Engineer: A phenylalanine near the target's C-terminal end sits amid the site our nanobody covers. The target is a helix-turn-helix transcriptional regulator, possibly one domain of it.

Target sequence: MTIGMRIRQIRKEKKITQEELAKNLGFSGSSAISYIENGQRKLNADKIPKLAECLGVNIEEIFLNKSRQNDDNN

Starting nanobody: EVQLVESGGGLVQPGRSLTLSCAASGFYFEIISAGWYRQAPGKQRELVAAILDDYELEADSVKGRFTISRDNAKNSIYLQMNSLRPEDTALYYCAAADAVGGRPASYWGQGTQVTVSS

Predicted starting complex, target first:
Amino acid sequence: MTIGMRIRQIRKEKKITQEELAKNLGFSGSSAISYIENGQRKLNADKIPKLAECLGVNIEEIFLNKSRQNDDNN
Amino acid sequence: EVQLVESGGGLVQPGRSLTLSCAASGFYFEIISAGWYRQAPGKQRELVAAILDDYELEADSVKGRFTISRDNAKNSIYLQMNSLRPEDTALYYCAAADAVGGRPASYWGQGTQVTVSS
């Protein structure tokens, strides 16, 4: 799984359009997001924190699924 | 049965280094995303470092001191911990997800204790 495939998965789950995500990340159009999601364009690592914010998830959720946090905290 | 087995924890003096290892056993799959978490008594579990594709993430509290790495041939990840401090004392957990194109799965180890004390 590439980071682009993970971004697409989360974006679709949150019902966020590529155009909306591109705008919030400061890209000029939705094609930038499409290229990133397809692996045709590399996302600058410095944008990952803002990406997480725009998707409404923690950075952890981009790298790993949510997990047994509640079970482990007991 | 898939298991993650952590090793390399122990008691060390401040300023020293440790390397944690985590190996998957019982089932082999391509590890594409993986990470290390830690939990100190009375605190929430926190992400320490993660790796996905060619991207690495380090928590601010360990930035510049800890390095995550992956060896897909061994189904293993590592955490190199340098310049250890007493506040790094915690139970360290390995987590990993496979390269399944649908629903990512998370696997967790039982944890390895790291104690930094003089």
């Amino acid at each position: 799984m590439t980071i682009g495939m993970r971004i697409r998965q989360i974006r679709k789950e949150k019902k966020i359009t590529q155009e909306e995500l591109a705008k919030n990340l400061g890209f000029s159009g939705s094609s930038a997001i499409s290229y990133i999601e397809n692996g045709q364009r590399k996302l600058n690592a410095d944008k990952i924190p803002k990406l997480a914010e725009c998707l409404g998830v923690n950075i952890e959720e981009i790298f790993l699924n949510k997990s047994r946090q509640n079970d482990d905290n007991n | 049965e898939v298991q993650l087995v952590e090793s390399g924890g122990g008691l060390v003096q401040p300023g020293r280094s440790l390397t944690l290892s985590c190996a998957a056993s019982g089932f082999y799959f391509e590890i594409i995303s993986a990470g290390w978490y830690r939990q100190a008594p009375g605190k929430q579990r926190e992400l320490v470092a993660a790796i996905l594709d060619d991207y690495e993430l380090e928590a601010d509290s360990v930035k510049g001191r800890f390095t995550i790495s992956r060896d897909n041939a061994k189904n293993s990840i590592y955490l190199q911990m340098n310049s250890l401090r007493p506040e790094d004392t915690a139970l360290y957990y390995c987590a990993a997800a496979d390269a399944v194109g649908g629903r990512p799965a998370s696997y967790w180890g039982q944890g390895t204790q790291v104690t930094v004390s003089s």

Analyst: Every structure and outcome here is a computed estimate, and none has been measured. Numbering runs sequentially along each chain, without an antibody scheme. That phenylalanine is Phe63. At the start, the binder's CDR2 residues Ala50, Leu52, Tyr55 and Leu57 gather around it, while framework residues Tyr37 and Leu47 meet target Glu60.

Engineer: Classify the effect of p.Ser33Gly/p.Pro104Tyr/p.Ala105Ile on binding: increased, decreased or unchanged?

Analyst: Increased, by prediction, so this design becomes the incumbent, the one later substitutions start from and are compared with. In CDR3, Pro104 rests against target Asn65, whereas Tyr104 makes a backbone hydrogen bond to it. Removing proline's ring may free the backbone for that. Ile105 has no lasting contact, CDR1's Gly33 gives up serine's hydrogen bond to the target's Phe63 backbone, and binder Tyr37 loses target Glu60. Binder Asp53, however, gains a hold on target Ile3. No single substitution can take the credit.

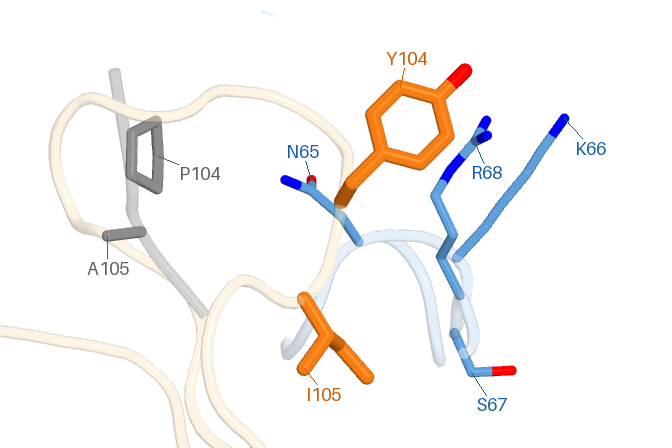
Substitutions p.Pro104Tyr/p.Ala105Ile, with the old binder laid onto the new pose, old side chains gray, new ones orange, and target Asn65, Lys66, Ser67 and Arg68 blue. Only one of the repeated predictions is pictured each time, with dashes for its possible hydrogen bonds; only those that persist from model to model count as bonds in the text.

Engineer: I'm thinking about p.Ile51Trp. Worth it?

Analyst: Probably not; binding is predicted to fall. Either residue at this CDR2 position only grazes target Phe63, and binder Asp53 stops packing against target Ile3. The contacts explain little, though the bulky indole may disturb the nanobody's own packing.

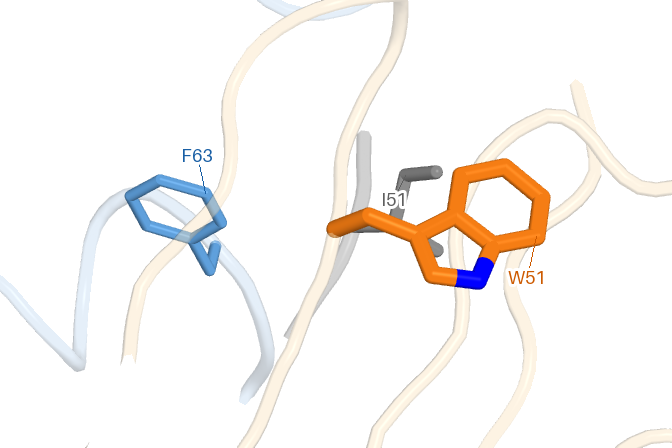
Substitution p.Ile51Trp beside target Phe63.

Engineer: Would p.Leu52Trp/p.Arg103Asn/p.Ile105Tyr tighten or loosen the grip?

Analyst: Loosen it greatly, in the prediction. The incumbent's Leu52 lies against target Thr2, Ile3, Ile62 and Phe63, while its Arg103 and Ile105 have no regular partners. The new design cannot be placed reliably on the target, so there are no contacts to show which substitution does the damage.

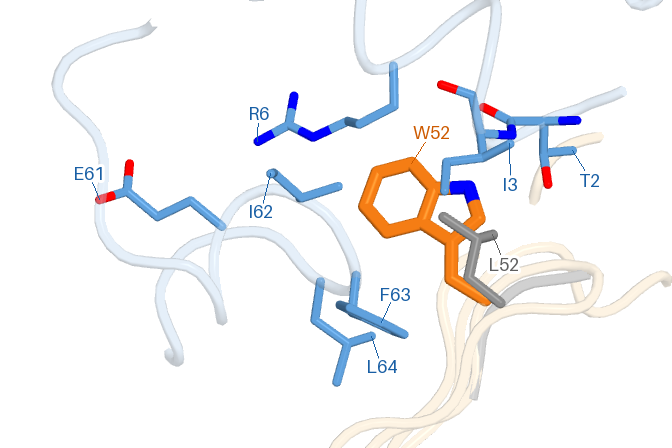
Substitution p.Leu52Trp, laid onto the earlier design's pose, among target residues including Thr2, Ile3, Arg6, Ile62 and Phe63.

Engineer: Does p.Ile105Arg undermine what the incumbent does well?

Analyst: No, it is predicted to keep pace, and the incumbent stays. Neither side chain settles on the target, which may be why trading a hydrocarbon for a charge matters so little. Hydrogen bonds appear elsewhere, to the backbone of target Met1 and Asn65, without a net gain.

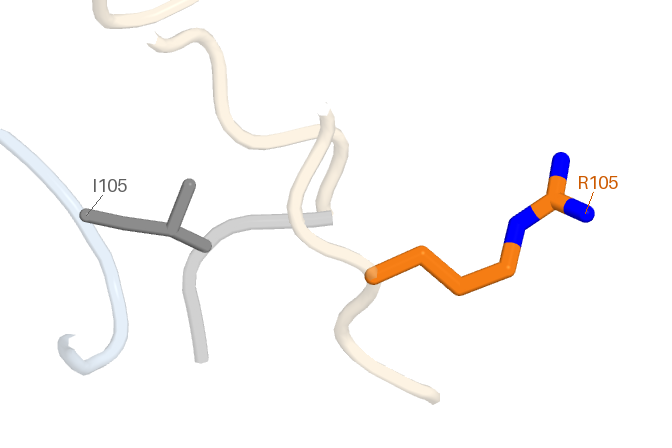
Substitution p.Ile105Arg, with the old binder laid onto the new pose and no target residue near enough to draw.

Engineer: How would you classify p.Tyr55Val/p.Glu56Thr/p.Glu58Tyr?

Analyst: Computed binding is about unchanged, so it isn't adopted. Binder Tyr55 spans target Ile3, Leu43, Ala45, Ile48 and Phe63 and hydrogen-bonds to the Leu43 backbone. Valine keeps only Ile3 and Phe63. Binder Glu56 merely brushes the target, and neither Thr56 nor either residue at 58 engages it. Replacing the glutamates might offset the lost packing, but the contacts don't show how.

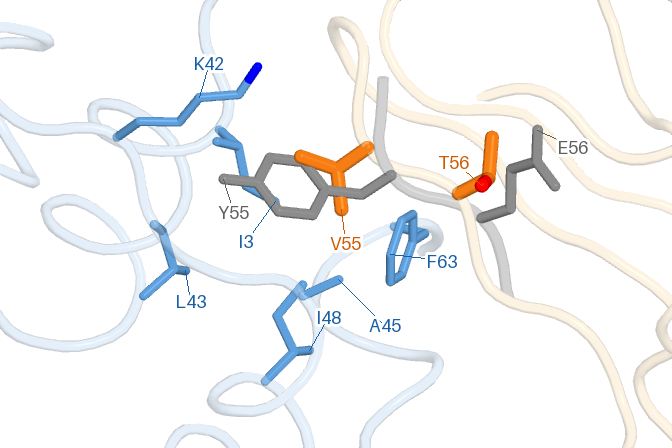
Substitutions p.Tyr55Val/p.Glu56Thr with target Ile3, Lys42, Leu43, Ala45, Ile48 and Phe63.

Engineer: Is p.Leu52Phe/p.Tyr55Val/p.Leu57Tyr worth making?

Analyst: Probably not; weaker binding is expected. Phe52 reaches target Met1 and Arg6 but leaves Ile62. Val55 loses both the packing and the hydrogen bond at target Leu43, and Tyr57 keeps target Ile59 and Phe63 but drops Glu60. Any of these CDR2 changes could be responsible.

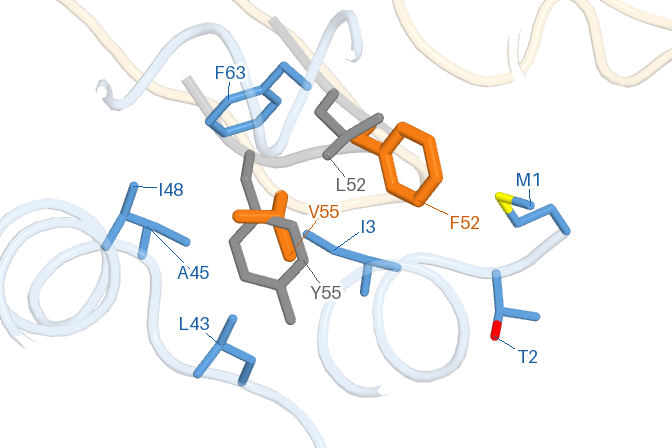
Substitutions p.Leu52Phe/p.Tyr55Val with target Met1, Thr2, Ile3, Leu43, Ala45, Ile48 and Phe63.

Engineer: Would p.Ile31Leu make the hold tighter or looser?

Analyst: Likely neither, by the prediction, so Ile31 stays. This exchanges similar hydrophobic side chains at a CDR1 position where neither keeps contact with the target. Binder Asp53 stops packing on target Ile3, apparently at little cost.

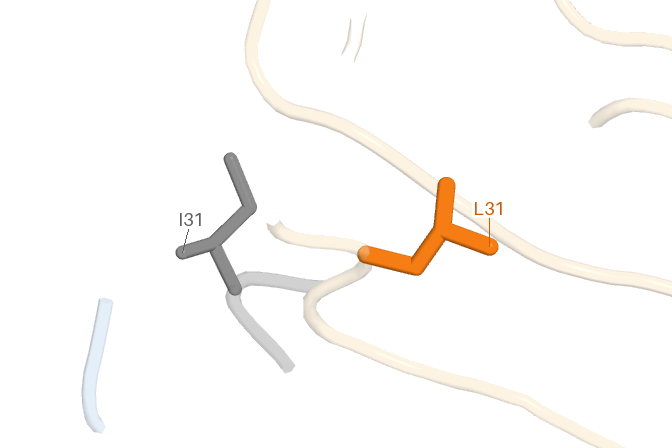
Substitution p.Ile31Leu, with the old binder laid onto the new pose and no target residue within drawing range.

Engineer: Does p.Ile32Ser undercut the incumbent?

Analyst: No, it builds on it, with better predicted binding, and takes over as incumbent. In CDR1, Ile32 skims target Thr2, and Ser32 skims Met1 instead. Such faint contacts don't explain the gain. Perhaps a small polar residue is easier to accommodate beside the target's N-terminus.

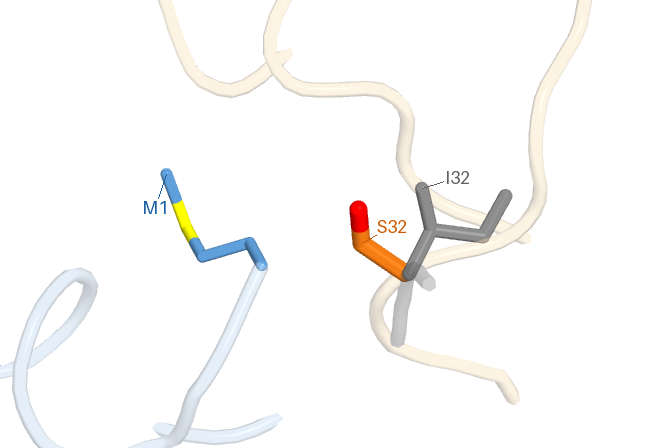
Substitution p.Ile32Ser beside target Met1.

Engineer: Is binding increased, decreased or unchanged with p.Leu52Met/p.Ser106Thr?

Analyst: Increased, as modelled, and both substitutions carry forward. Met52 keeps leucine's contacts with target Ile3, Arg6 and Phe63 and trades Ile62 for Met1, which binder Ser32 now packs against too. A flexible, unbranched side chain may follow this largely hydrophobic surface better. In CDR3, Thr106 retains serine's hydrogen bond to the target's Asn65 backbone but not its packing. The two contributions can't be separated.

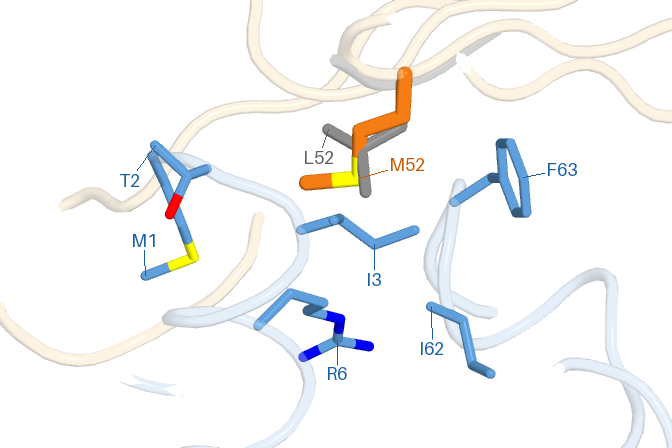
Substitution p.Leu52Met among target Met1, Thr2, Ile3, Arg6, Ile62 and Phe63.

Engineer: I'm considering p.Ser32Glu. Would it pay?

Analyst: Probably not; binding is predicted to fall sharply. In the incumbent, Ser32 packs against target Met1 and hydrogen-bonds to its backbone. Glu32 does the same, so the contacts leave the drop unexplained. Its greater length, or the cost of partly burying a charge, may be the trouble.

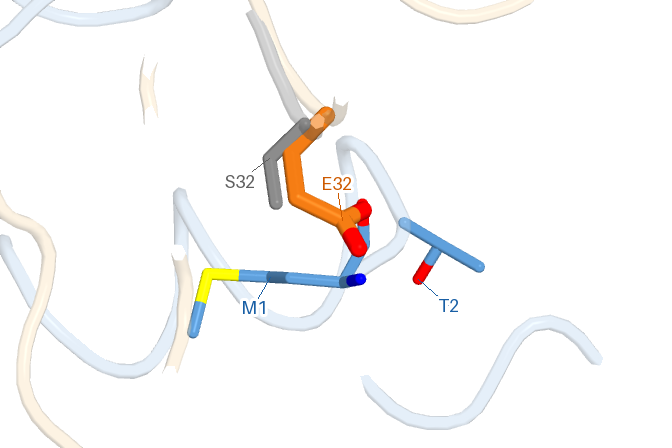
Substitution p.Ser32Glu beside target Met1 and Thr2.

Engineer: Would p.Tyr55Val alone tighten or loosen the grip?

Analyst: Loosen it, according to the prediction. Valine still meets target Ile3, Ala45 and Phe63 but loses Ile48 and Leu43, including the backbone hydrogen bond. That suggests tyrosine's reach and hydroxyl are useful. The earlier design that breaks even with valine has a different parent and also replaces binder Glu56 and Glu58, which may mask the cost.

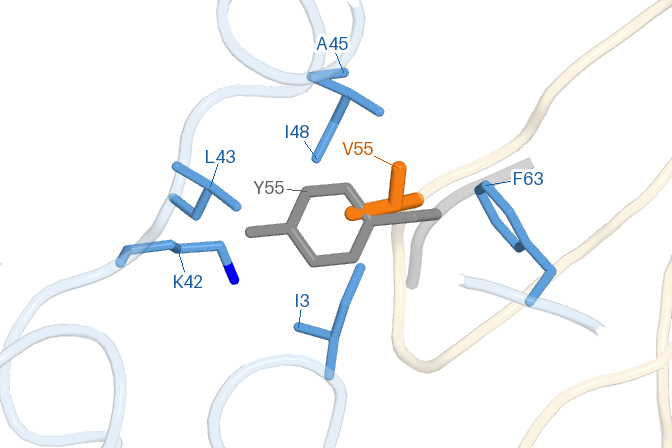
Substitution p.Tyr55Val facing target Ile3, Lys42, Leu43, Ala45, Ile48 and Phe63.

Engineer: Does p.Ser32Asn/p.Met52Trp/p.Leu57Tyr undermine the incumbent's strengths?

Analyst: Yes, predicted binding weakens. Asn32 lets go of target Met1, and Tyr57 again loses target Glu60. Trp52 is accommodated here, adding target Thr2 and Ile62 to methionine's contacts. Elsewhere, binder Asp54 picks up target Lys42, while binder Tyr104 loses a hydrogen bond to the target's Phe63 backbone. Tryptophan's broader coverage doesn't rescue the combination, and the blame can't be divided.

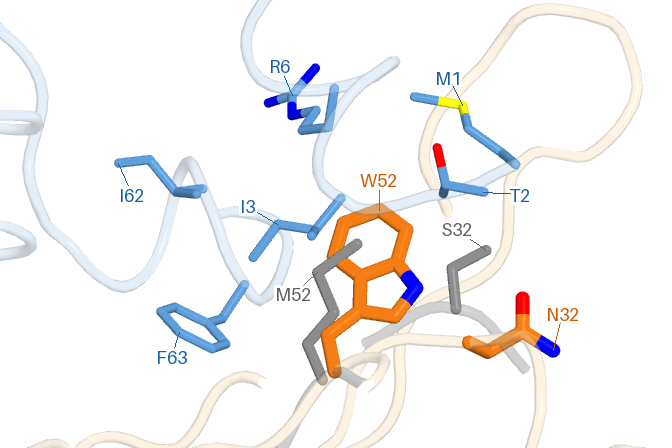
Substitutions p.Ser32Asn/p.Met52Trp with target Met1, Thr2, Ile3, Arg6, Ile62 and Phe63.

Engineer: Classify the effect of p.Arg103Asn/p.Tyr104Asp.

Analyst: Greatly decreased binding is predicted. The incumbent's Tyr104 lies across target Met1, Arg6, Phe63 and Leu64, with hydrogen bonds to Phe63 and Asn65. Asp104 offers only hydrogen bonding to Asn65. Where Arg103 hardly reaches target Gln9, Asn103 moves in against Arg6 and Phe63 and bonds to the nearby target backbone, and the pose shifts. Losing the aromatic ring is a plausible cause, though it isn't isolated.

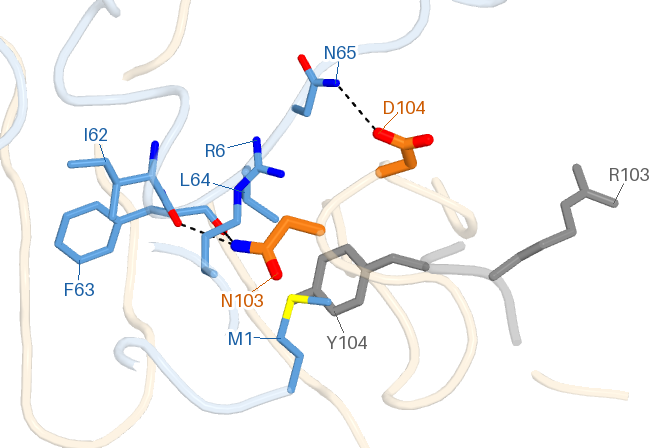
Substitutions p.Arg103Asn/p.Tyr104Asp, with the old binder laid onto the new pose, near target Met1, Arg6 and Ile62 through Asn65.

Engineer: What about p.Met52Val/p.Tyr104Met? Worth it?

Analyst: Probably not; a large loss of binding is expected. The shorter Val52 holds target Ile3 and Phe63 but misses Met1 and Arg6. Met104 touches target Met1 and Asn65, without tyrosine's hydrogen bonds or its packing on Arg6, Phe63 and Leu64. Binder Ser32 also comes off target Met1. Both replacements are hydrophobic, so I infer that shape, reach or hydrogen bonding matters too.

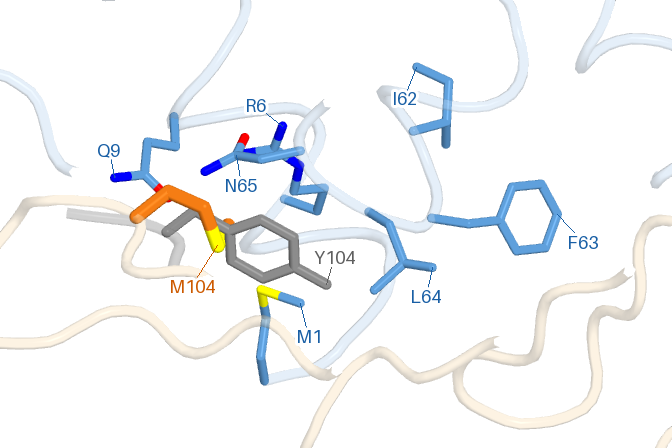
Substitution p.Tyr104Met with target Met1, Arg6, Gln9 and Ile62 through Asn65.

Engineer: Tighter or looser with p.Ala50Phe?

Analyst: Far looser, as computed. Binder Ala50 puts its methyl group directly against target Phe63, and with phenylalanine there, no dependable bound arrangement emerges. The likely reading is that alanine leaves room for the target's ring, and another ring competes for that space.

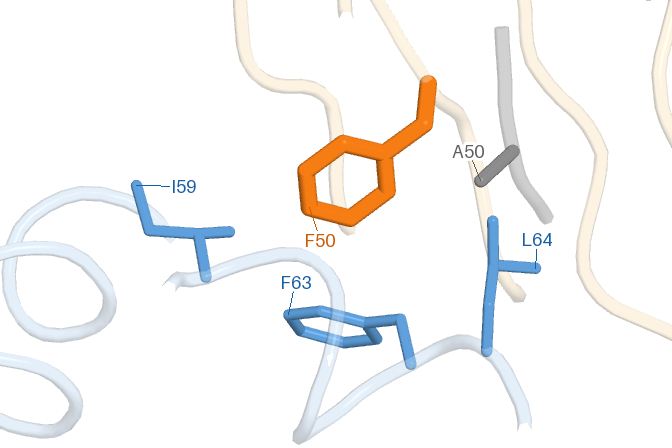
Substitution p.Ala50Phe with target Ile59, Phe63 and Leu64.

Engineer: Does p.Ile51Leu/p.Tyr55Asp/p.Arg103Asn undermine what the incumbent already achieves?

Analyst: Yes, severely, in the prediction, and the binder sits differently. Asp55 leaves most of tyrosine's patch, touching target Thr2 and Ile3 and bonding to the Ile3 backbone. Leu51, like isoleucine, only brushes target Phe63, and Asn103 finds no stable partner. A carboxylate probably suits that hydrophobic patch poorly, though the other substitutions may contribute.

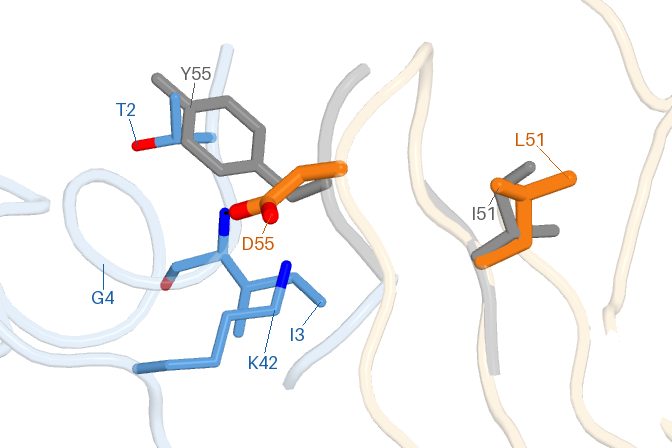
Substitutions p.Ile51Leu/p.Tyr55Asp, with the old binder laid onto the new pose, near target Thr2, Ile3, Gly4 and Lys42.

Engineer: Which design is best overall?

Analyst: The one carrying p.Ile32Ser/p.Ser33Gly/p.Leu52Met/p.Pro104Tyr/p.Ala105Ile/p.Ser106Thr. It is predicted to bind far better than the start, with moderate confidence in the modelled interface.

Its sequence: EVQLVESGGGLVQPGRSLTLSCAASGFYFEISGAGWYRQAPGKQRELVAAIMDDYELEADSVKGRFTISRDNAKNSIYLQMNSLRPEDTALYYCAAADAVGGRYITYWGQGTQVTVSS

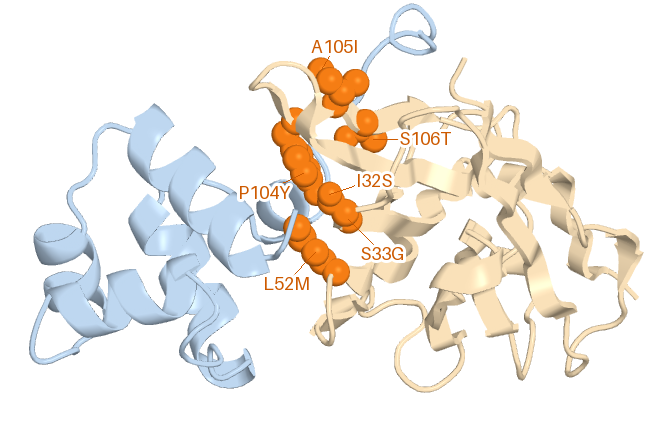
The whole final complex, with the target pale blue, the binder pale orange, and side chains that differ from the start as orange spheres.

Engineer: So what does this target want from a binder?

Analyst: The predictions favor enclosing target Phe63 without crowding it. On the binder, that means a small Ala50, a flexible hydrophobic Met52, an aliphatic Leu57, and tyrosines at 55 and 104 that combine broad packing with hydrogen bonds to the target's backbone. Around that core, a small polar Ser32 meets target Met1, Thr106 bonds to target Asn65, and Tyr37 to target Glu60. Single substitutions support the choices at 32, 50 and 55, while those at 52, 57, 104 and 106 rest on combinations.

The predictions disfavor bulky rings at binder positions 50 and 51, glutamate at 32 and, less cleanly, giving up either tyrosine, at 55 or 104. Positions 31 and 105, whose side chains stay clear of the target, tolerate the substitutions tried but gain nothing from them.